# Designing a nanobody against a Methyloglobulus toxin

The target is a toxin from Methyloglobulus sp.

Target sequence: MQGCKLSKEAQHDLTAIKDYTRINWGNKQAQRYVSEIKECLETLVINPELGKSRDEVCEGLRSIGIGQHVIFYRMGKTDIEVARVLHGRMDVVDRFSHE

Starting nanobody, numbered sequentially: QVQLVESGGGLVQAGGSLRLSCAASGFTGVVWRMEWYRQAPGKEREGVAAIYAGGHGTRYADSVKGRFTISRDNAKNTVYLQMNSLKPEDTAVYYCNVAVLTSRRGNEEYWGQGTQVTVSA

Here is the predicted structure of the unmutated complex.
């Protein structure tokens, strides 16, 4: 995906989302849901300031919600750097407390 | 406030064509997905076609592939559904759905009021 770098953790997050969705709602729904997260990321690349500031979690962090998940990212020089894709009920402070 | 206005529905004979339009206005943020859904009497609402702003994607229900084409006009914030080779099974109320990414609430979805399409045998 041009203009977007996924961390190792974000790649694992997306794989886990796909697996969980496949188990609970089937392969077609899993592919659709993950594809729509990726479409949202492509929109963010063009509009990187669209997400809200999450400096209270980590300096420079931004977030935006899609479906049941929240994309956490930073703005790089020419791209966005996706840190995590976490379920909306997760404790984000705990997930970023050592960063 | 956000308005979605569908138009282009009507009565048509089988084999005919219709073009639906949905004009979106009054939103803040970035439209990332525009869709058409339909609901026939006594059936659940189903997705018909989707078009994405950030990717190369369109998506179609299997029942309409090759007959329907979704397109958009970004300058007018309008999505279209060209429906060719219409069948009586396509009879339904067609709804526009627009997904918008906002800084305030993230993803928000909006629905139109629907436009009736009736295909006679």
């Amino acid at each position: 995906m041009q203009g977007c770098k996924l961390s190792k953790e974000a790649q694992h997050d997306l794989t886990a989302i796909k697996d969980y969705t496949r188990i609970n709602w089937g392969n077609k729904q899993a592919q659709r849901y993950v594809s729509e997260i990726k479409e949202c990321l492509e929109t963010l690349v063009i509009n990187p300031e669209l997400g809200k500031s999450r400096d209270e979690v980590c300096e420079g962090l931004r977030s935006i919600g899609i479906g049941q998940h929240v994309i956490f990212y930073r703005m790089g020089k020419t791209d966005i750097e996706v840190a995590r894709v976490l379920h909306g009920r997760m404790d984000v402070v705990d997930r970023f407390s050592h960063e | 406030q956000v308005q979605l206005v569908e138009s282009g529905g009507g009565l048509v004979q089988a084999g005919g064509s219709l073009r639906l339009s949905c004009a979106a206005s009054g939103f803040t943020g970035v439209v990332w997905r525009m869709e058409w859904y339909r609901q026939a009497p006594g059936k659940e609402r189903e997705g018909v076609a989707a078009i994405y702003a950030g990717g190369h994607g369109t998506r179609y229900a299997d029942s309409v592939k090759g007959r329907f084409t979704i397109s958009r006009d970004n300058a007018k914030n309008t999505v279209y559904l060209q429906m060719n080779s219409l069948k009586p099974e396509d009879t339904a109320v067609y709804y526009c759905n627009v997904a918008v990414l906002t800084s305030r609430r993230g993803n928000e979805e909006y629905w139109g009021q629907g436009t009736q399409v009736t295909v006679s045998a």

All structures and binding effects here are computed, and only experiments could confirm them.

## The target helix and the loops facing it

Q: Does replacing the binder's Y with S at position 52 and L with R at position 101 improve or worsen predicted binding?

A: It worsens it. Binder Y52 hydrogen-bonds to target E36 and packs against E36 and E39, while binder L101 rests on target C40, T43, L50 and I64. The variant has no reliable binding geometry, perhaps because a ring is lost and a charge meets a largely nonpolar patch.

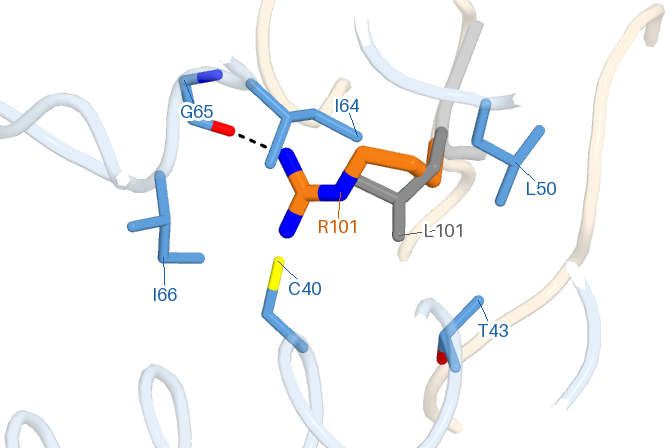
L to R at position 101 near target C40, T43, L50 and I64, with the old side chain gray, the new one orange and target residues blue. Throughout, dashed lines are the polar contacts of just the one model drawn; the text counts only contacts that most of the models share.

Q: Would you classify V to L at position 30 with G to Y at position 54 as affinity-enhancing, affinity-reducing or neutral?

A: Affinity-reducing, the prediction says. Binder V30, in CDR1, lies against target T43, N47 and L50, and binder G54, in CDR2, grazes target E39, E42 and T43. Larger side chains may crowd the helix, but their placement is uncertain.

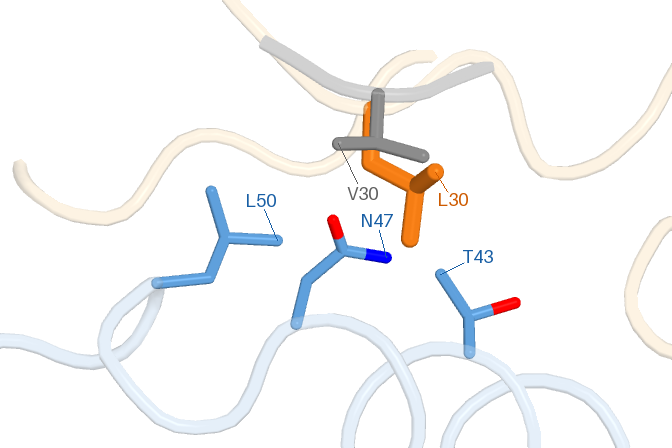
V to L at position 30, overlaid on the earlier pose beside target T43, N47 and L50.

Q: What is the net effect of G to A at position 54?

A: A predicted gain in binding. Where glycine only skims the helix, alanine packs against target E42, so its methyl group plausibly fills a small gap. This design becomes the parent sequence, on which the next replacements are made.

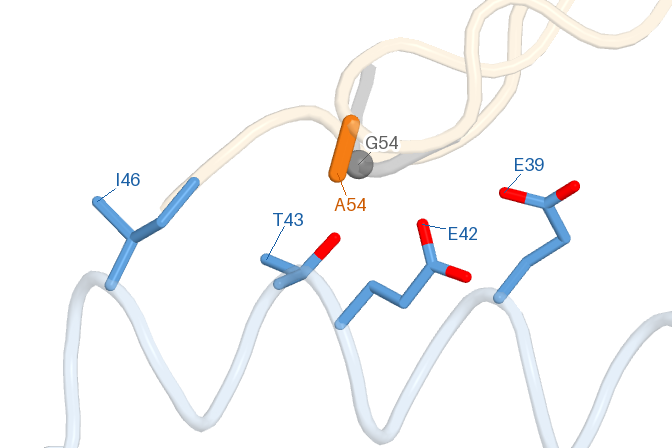
G to A at position 54, with target E39, E42, T43 and I46.

Q: Does Y to L at position 52 with G to P at position 55 help, hurt or do neither?

A: It hurts predicted binding badly, leaving no dependable pose. The backbone of binder G55 hydrogen-bonds to target E39 and E42. Proline lacks an amide hydrogen, and leucine cannot reproduce tyrosine's bond to target E36, so either could be responsible.

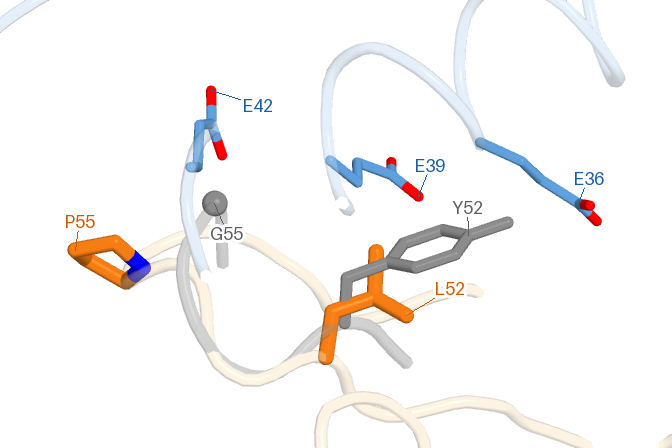
Y to L at position 52 and G to P at position 55, with target E36, E39 and E42.

Q: Can you tell whether Y to L at position 52 with S to T at position 103 improves or worsens binding?

A: It greatly worsens predicted binding. Binder S103 only brushes target L50 and K52, which makes the lost tyrosine the likelier cause, although the new contacts cannot be established.

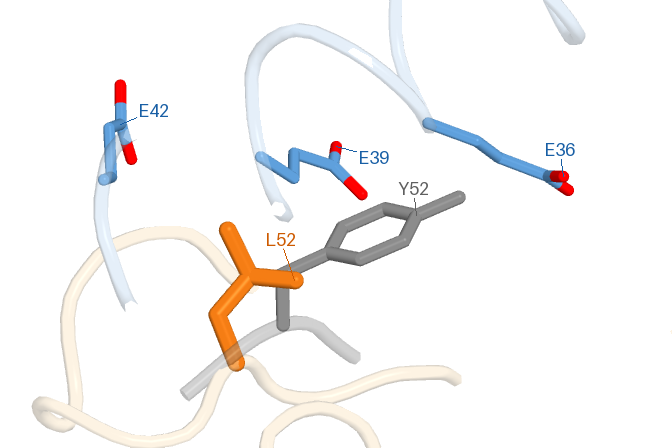
Y to L at position 52, with target E36, E39 and E42.

## The rim of the interface

Q: How would you classify V to I at position 100 with N to A at position 107?

A: Strongly affinity-reducing in the model. In CDR3, V100 has no stable contact, while N107 makes a backbone hydrogen bond with target G65 and touches I66. Alanine could keep a backbone bond, so these contacts do not clearly explain why the variant cannot be placed.

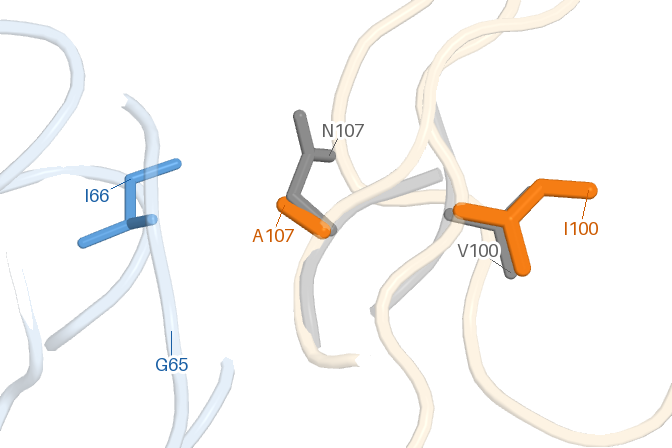
V to I at position 100 and N to A at position 107, with target G65 and I66.

Q: What is the net effect of V to A at position 30 with A to I at position 53?

A: A large predicted gain, and both replacements enter the parent sequence. Binder A30 only grazes target T43, N47 and L50, where valine packs, and position 53 makes no lasting contact before or after. The contacts leave this gain unexplained.

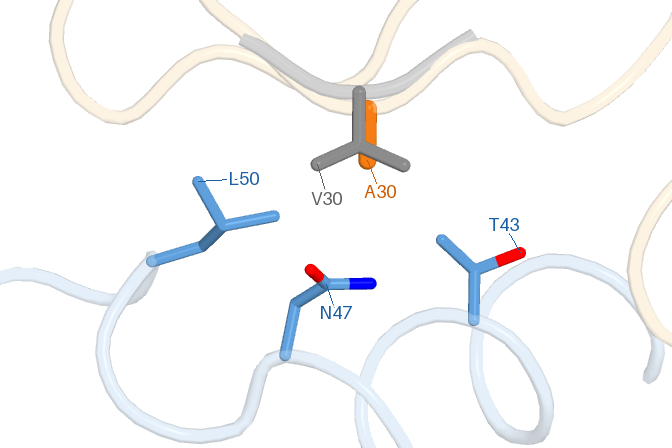
V to A at position 30, with target T43, N47 and L50.

Q: How do you rate T to Y at position 102: helpful, harmful or neutral?

A: Neutral, as computed. Either residue just reaches target I64. Binder L101 gains packing with target L50, and binder S103 a hydrogen bond to its backbone, without evident benefit. The parent sequence keeps threonine.

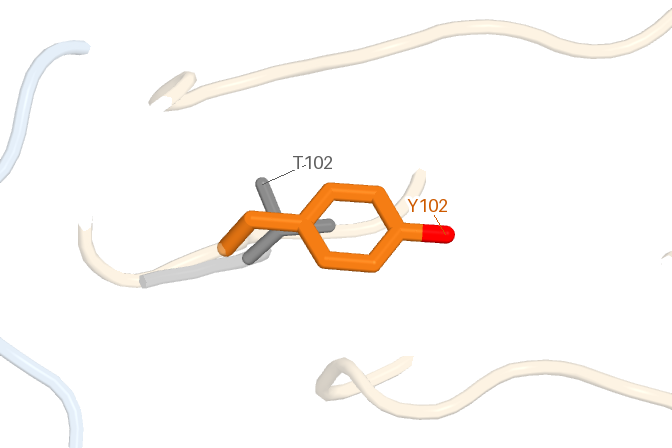
T to Y at position 102, with no target residue near enough to draw.

## The hydrophobic patch and its surroundings

Q: Does Y to V at position 52 with L to F at position 101 improve or worsen binding?

A: It sharply worsens modelled binding, and no trustworthy pose emerges. Valine cannot supply tyrosine's hydrogen bond to target E36, and phenylalanine may fit poorly where leucine meets target C40, T43 and I64.

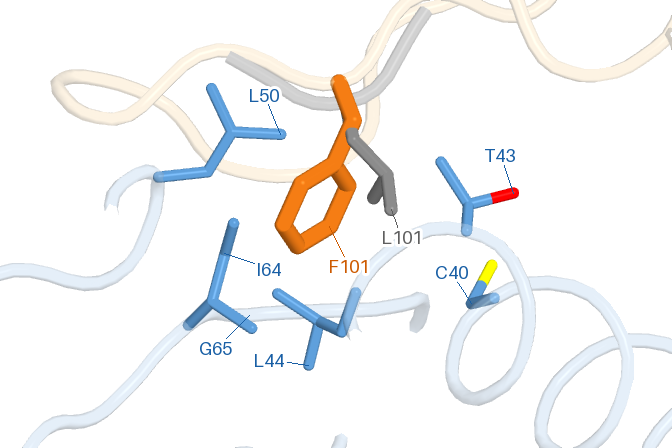
L to F at position 101, overlaid on the earlier pose beside target C40, T43 and I64.

Q: Is L to K at position 101 with T to A at position 102 affinity-enhancing, affinity-reducing or neutral?

A: It is predicted to be strongly affinity-reducing. Binder T102 hardly meets target I64, so suspicion falls on placing lysine's charge in leucine's nonpolar site. The new geometry is unresolved.

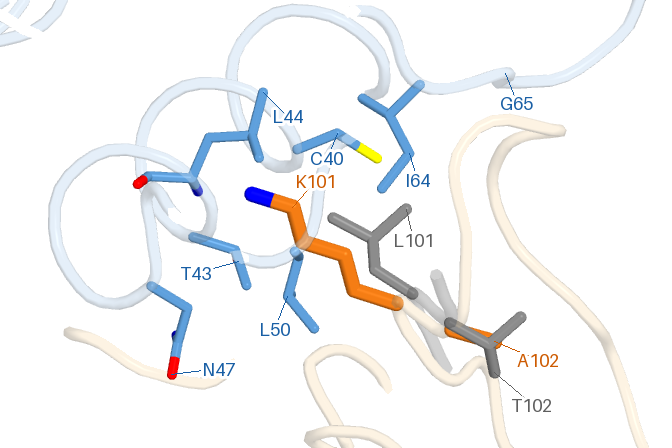
L to K at position 101 and T to A at position 102, overlaid on the earlier pose beside target C40, T43 and I64.

Q: What is the net effect of Y to P at position 52 with S to A at position 103?

A: A large predicted loss, with no settled pose. Binder S103 merely skims target L50, so the likelier cost is giving up tyrosine's hydrogen bond to target E36 and its packing against E36 and E39.

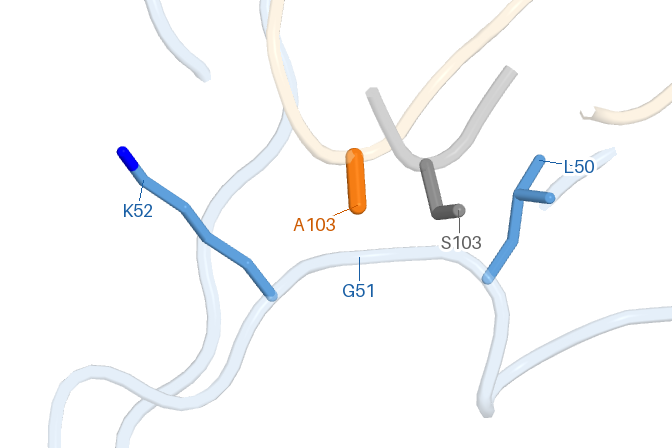
S to A at position 103, with target L50, G51 and K52.

Q: Does A to V at position 30 with I to V at position 51 help, hurt or do neither?

A: Neither, by prediction, so the parent sequence stands. Binder V30 regains its packing against target T43, N47 and L50, binder A54 picks up target T43, and position 51 stays out of steady contact. This hints that binder I53 drives the earlier gain, though the second replacement clouds the comparison.

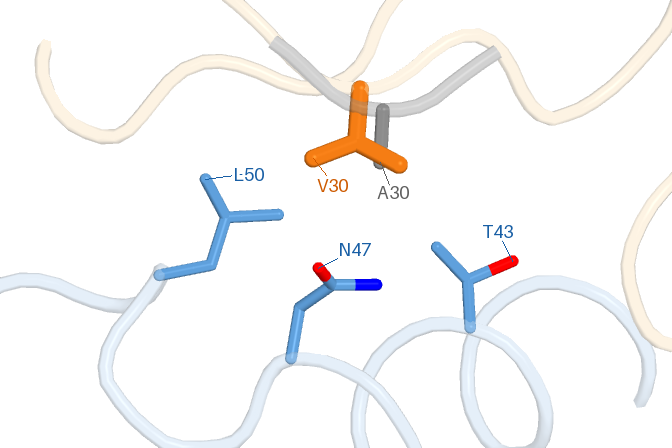
A to V at position 30, with target T43, N47 and L50.

## CDR3 and the target's loop and strand

Q: Does A to V at position 50 with N to P at position 107 improve or worsen binding?

A: It improves predicted binding, and both replacements join the parent sequence. Binder V50 now grazes target R32, while binder P107 gives up asparagine's contacts with target G65 and I66. Meanwhile binder L101 reaches target L44, and binder S103 hydrogen-bonds to the backbone of target L50 and packs against G51. CDR3 may be better seated, but neither replacement can be credited alone.

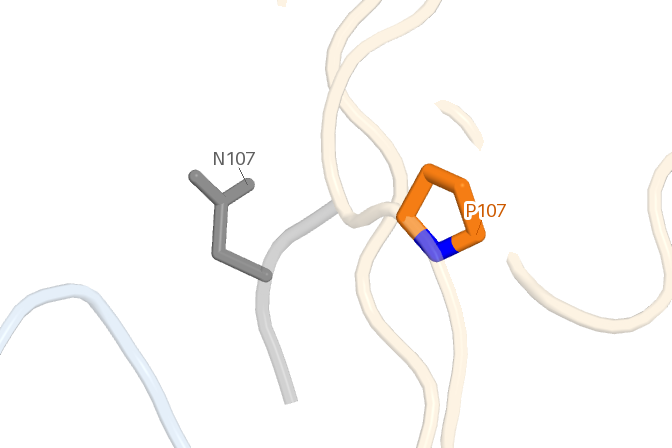
N to P at position 107, with the old binder overlaid on the new pose and no target residue near enough to draw.

Q: How would you classify L to V at position 101 with T to V at position 102?

A: Strongly affinity-reducing, as modelled. Binder L101 spans target C40, T43, L44, L50 and I64, whereas binder T102 only brushes I64. Valine may be too short to cover the patch, although its placement is unknown.

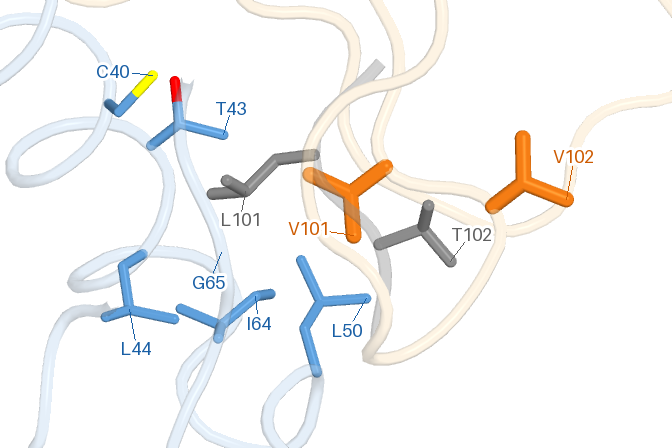
L to V at position 101 and T to V at position 102, overlaid on the earlier pose beside target C40, T43, L44, L50 and I64.

Q: What is the net effect of L to M at position 101 with S to G at position 103?

A: A large computed loss. Methionine keeps most of the patch but misses target L44, and glycine loses serine's hydrogen bond and close packing. Binder E35 also loses its salt bridge to target R32. These losses apparently outweigh a new contact between binder A54 and target T43, and the separation of binder R33 from the like-charged target R32.

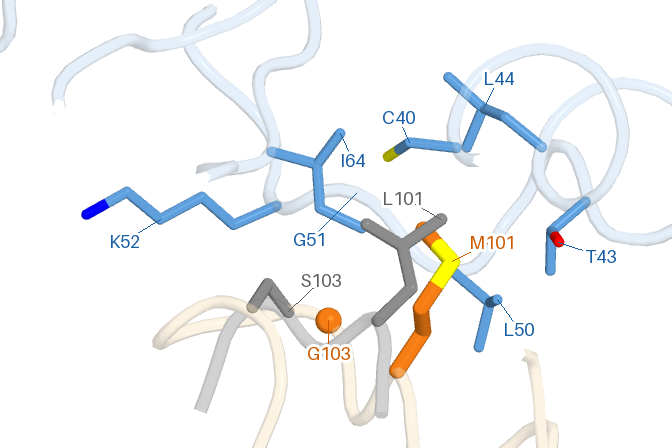
L to M at position 101 and S to G at position 103, with target C40, T43, L44, L50, G51, K52 and I64.

Q: How do you rate L to K at position 101 with E to Y at position 108?

A: It hurts predicted binding severely, and the complex is poorly defined. Binder E108 scarcely meets target G65 and G67, so lysine in the nonpolar patch is again the main suspect.

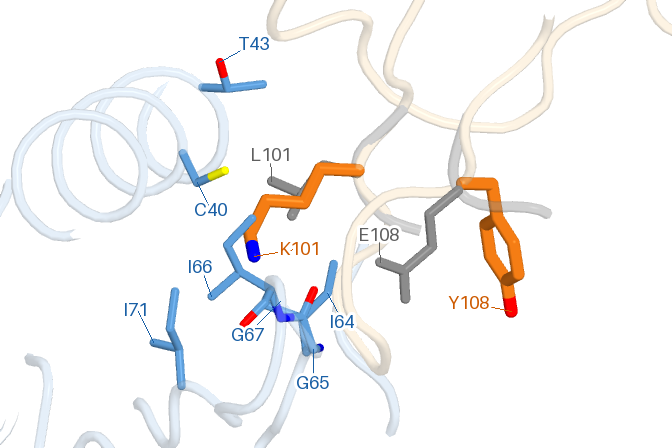
L to K at position 101 and E to Y at position 108, overlaid on the earlier pose beside target C40, T43, I64, G65 and G67.

Q: Does V to I at position 50 with S to N at position 103 improve or worsen binding?

A: It greatly worsens predicted binding. Isoleucine grazes target R32 as valine does, but asparagine keeps only target K52, losing the hydrogen bond to L50. Binder W32 loses target C40, and binder L101 loses target L44. New contacts from binder R59 to target S35 and binder P107 to target I66 seem not to compensate.

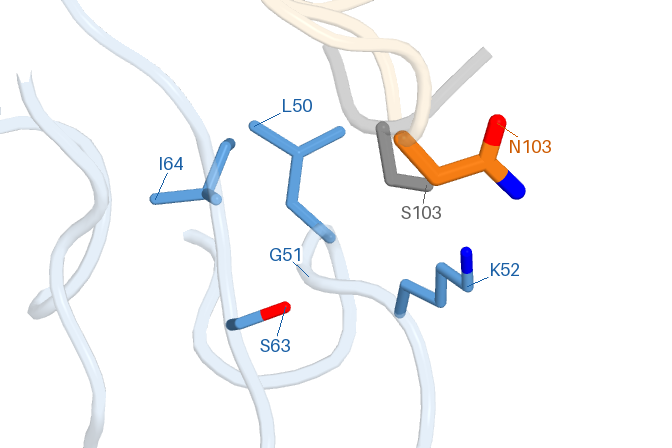
S to N at position 103, with target L50, G51, K52, S63 and I64.

Q: Is L to W at position 101 with S to V at position 103 affinity-enhancing, affinity-reducing or neutral?

A: Strongly affinity-reducing in the prediction, with no reliable geometry. Tryptophan may be too bulky for leucine's site, and valine has no hydroxyl to offer the backbone of target L50.

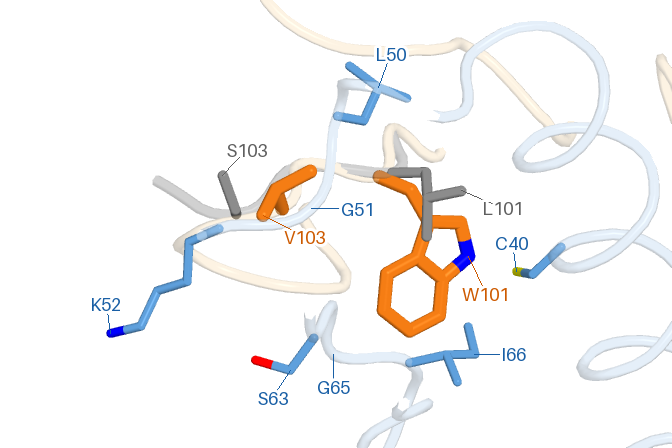
L to W at position 101 and S to V at position 103, overlaid on the earlier pose beside target C40, L50, G51 and K52.

Q: What is the net effect of Y to F at position 52 with S to R at position 103?

A: A large predicted loss, and the pose is uncertain. Each replacement removes a hydroxyl, probably costing the hydrogen bonds to target E36 and L50. Arginine may also be repelled by target K52.

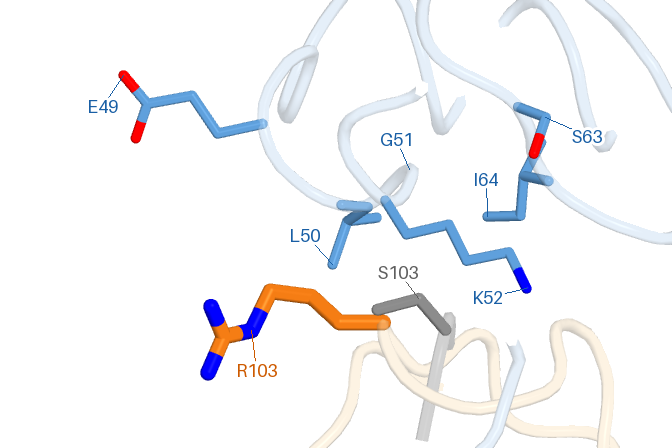
S to R at position 103, with target E49, L50, G51 and K52.

## The whole interface

The best design carries V to A at position 30, A to V at position 50, A to I at position 53, G to A at position 54 and N to P at position 107. It is predicted to bind far better than the start, through a confidently modelled interface.

Final sequence: QVQLVESGGGLVQAGGSLRLSCAASGFTGAVWRMEWYRQAPGKEREGVAVIYIAGHGTRYADSVKGRFTISRDNAKNTVYLQMNSLKPEDTAVYYCNVAVLTSRRGPEEYWGQGTQVTVSA

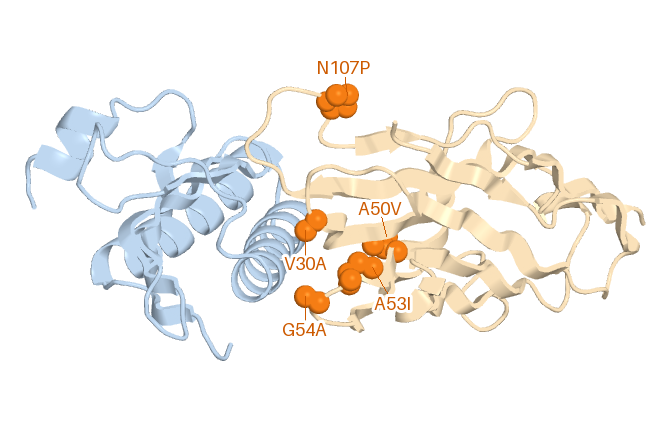
The final complex, with the target pale blue, the binder pale orange and the side chains that differ from the start as orange spheres.

Along the target's acidic helix, the predictions favor aromatic packing supported by polar bonds. Binder W32 lies across target E36, E39, C40, T43 and I66, and binder Y52 adds a ring and a hydrogen bond to target E36. A small alanine suits binder position 54, beside the backbone bonds from G55 to target E39 and E42. Salt bridges join binder R33 to target E36 and binder E35 to target R32.

In CDR3, they favor leucine at position 101 for the nonpolar patch and serine at position 103 for the backbone of target L50. Every design replacing binder Y52, L101 or S103 fares worse, although none tests such a replacement alone. The predictions therefore argue against losing the tyrosine at 52, introducing charge or a different shape at 101, and giving up the small hydroxyl side chain at 103.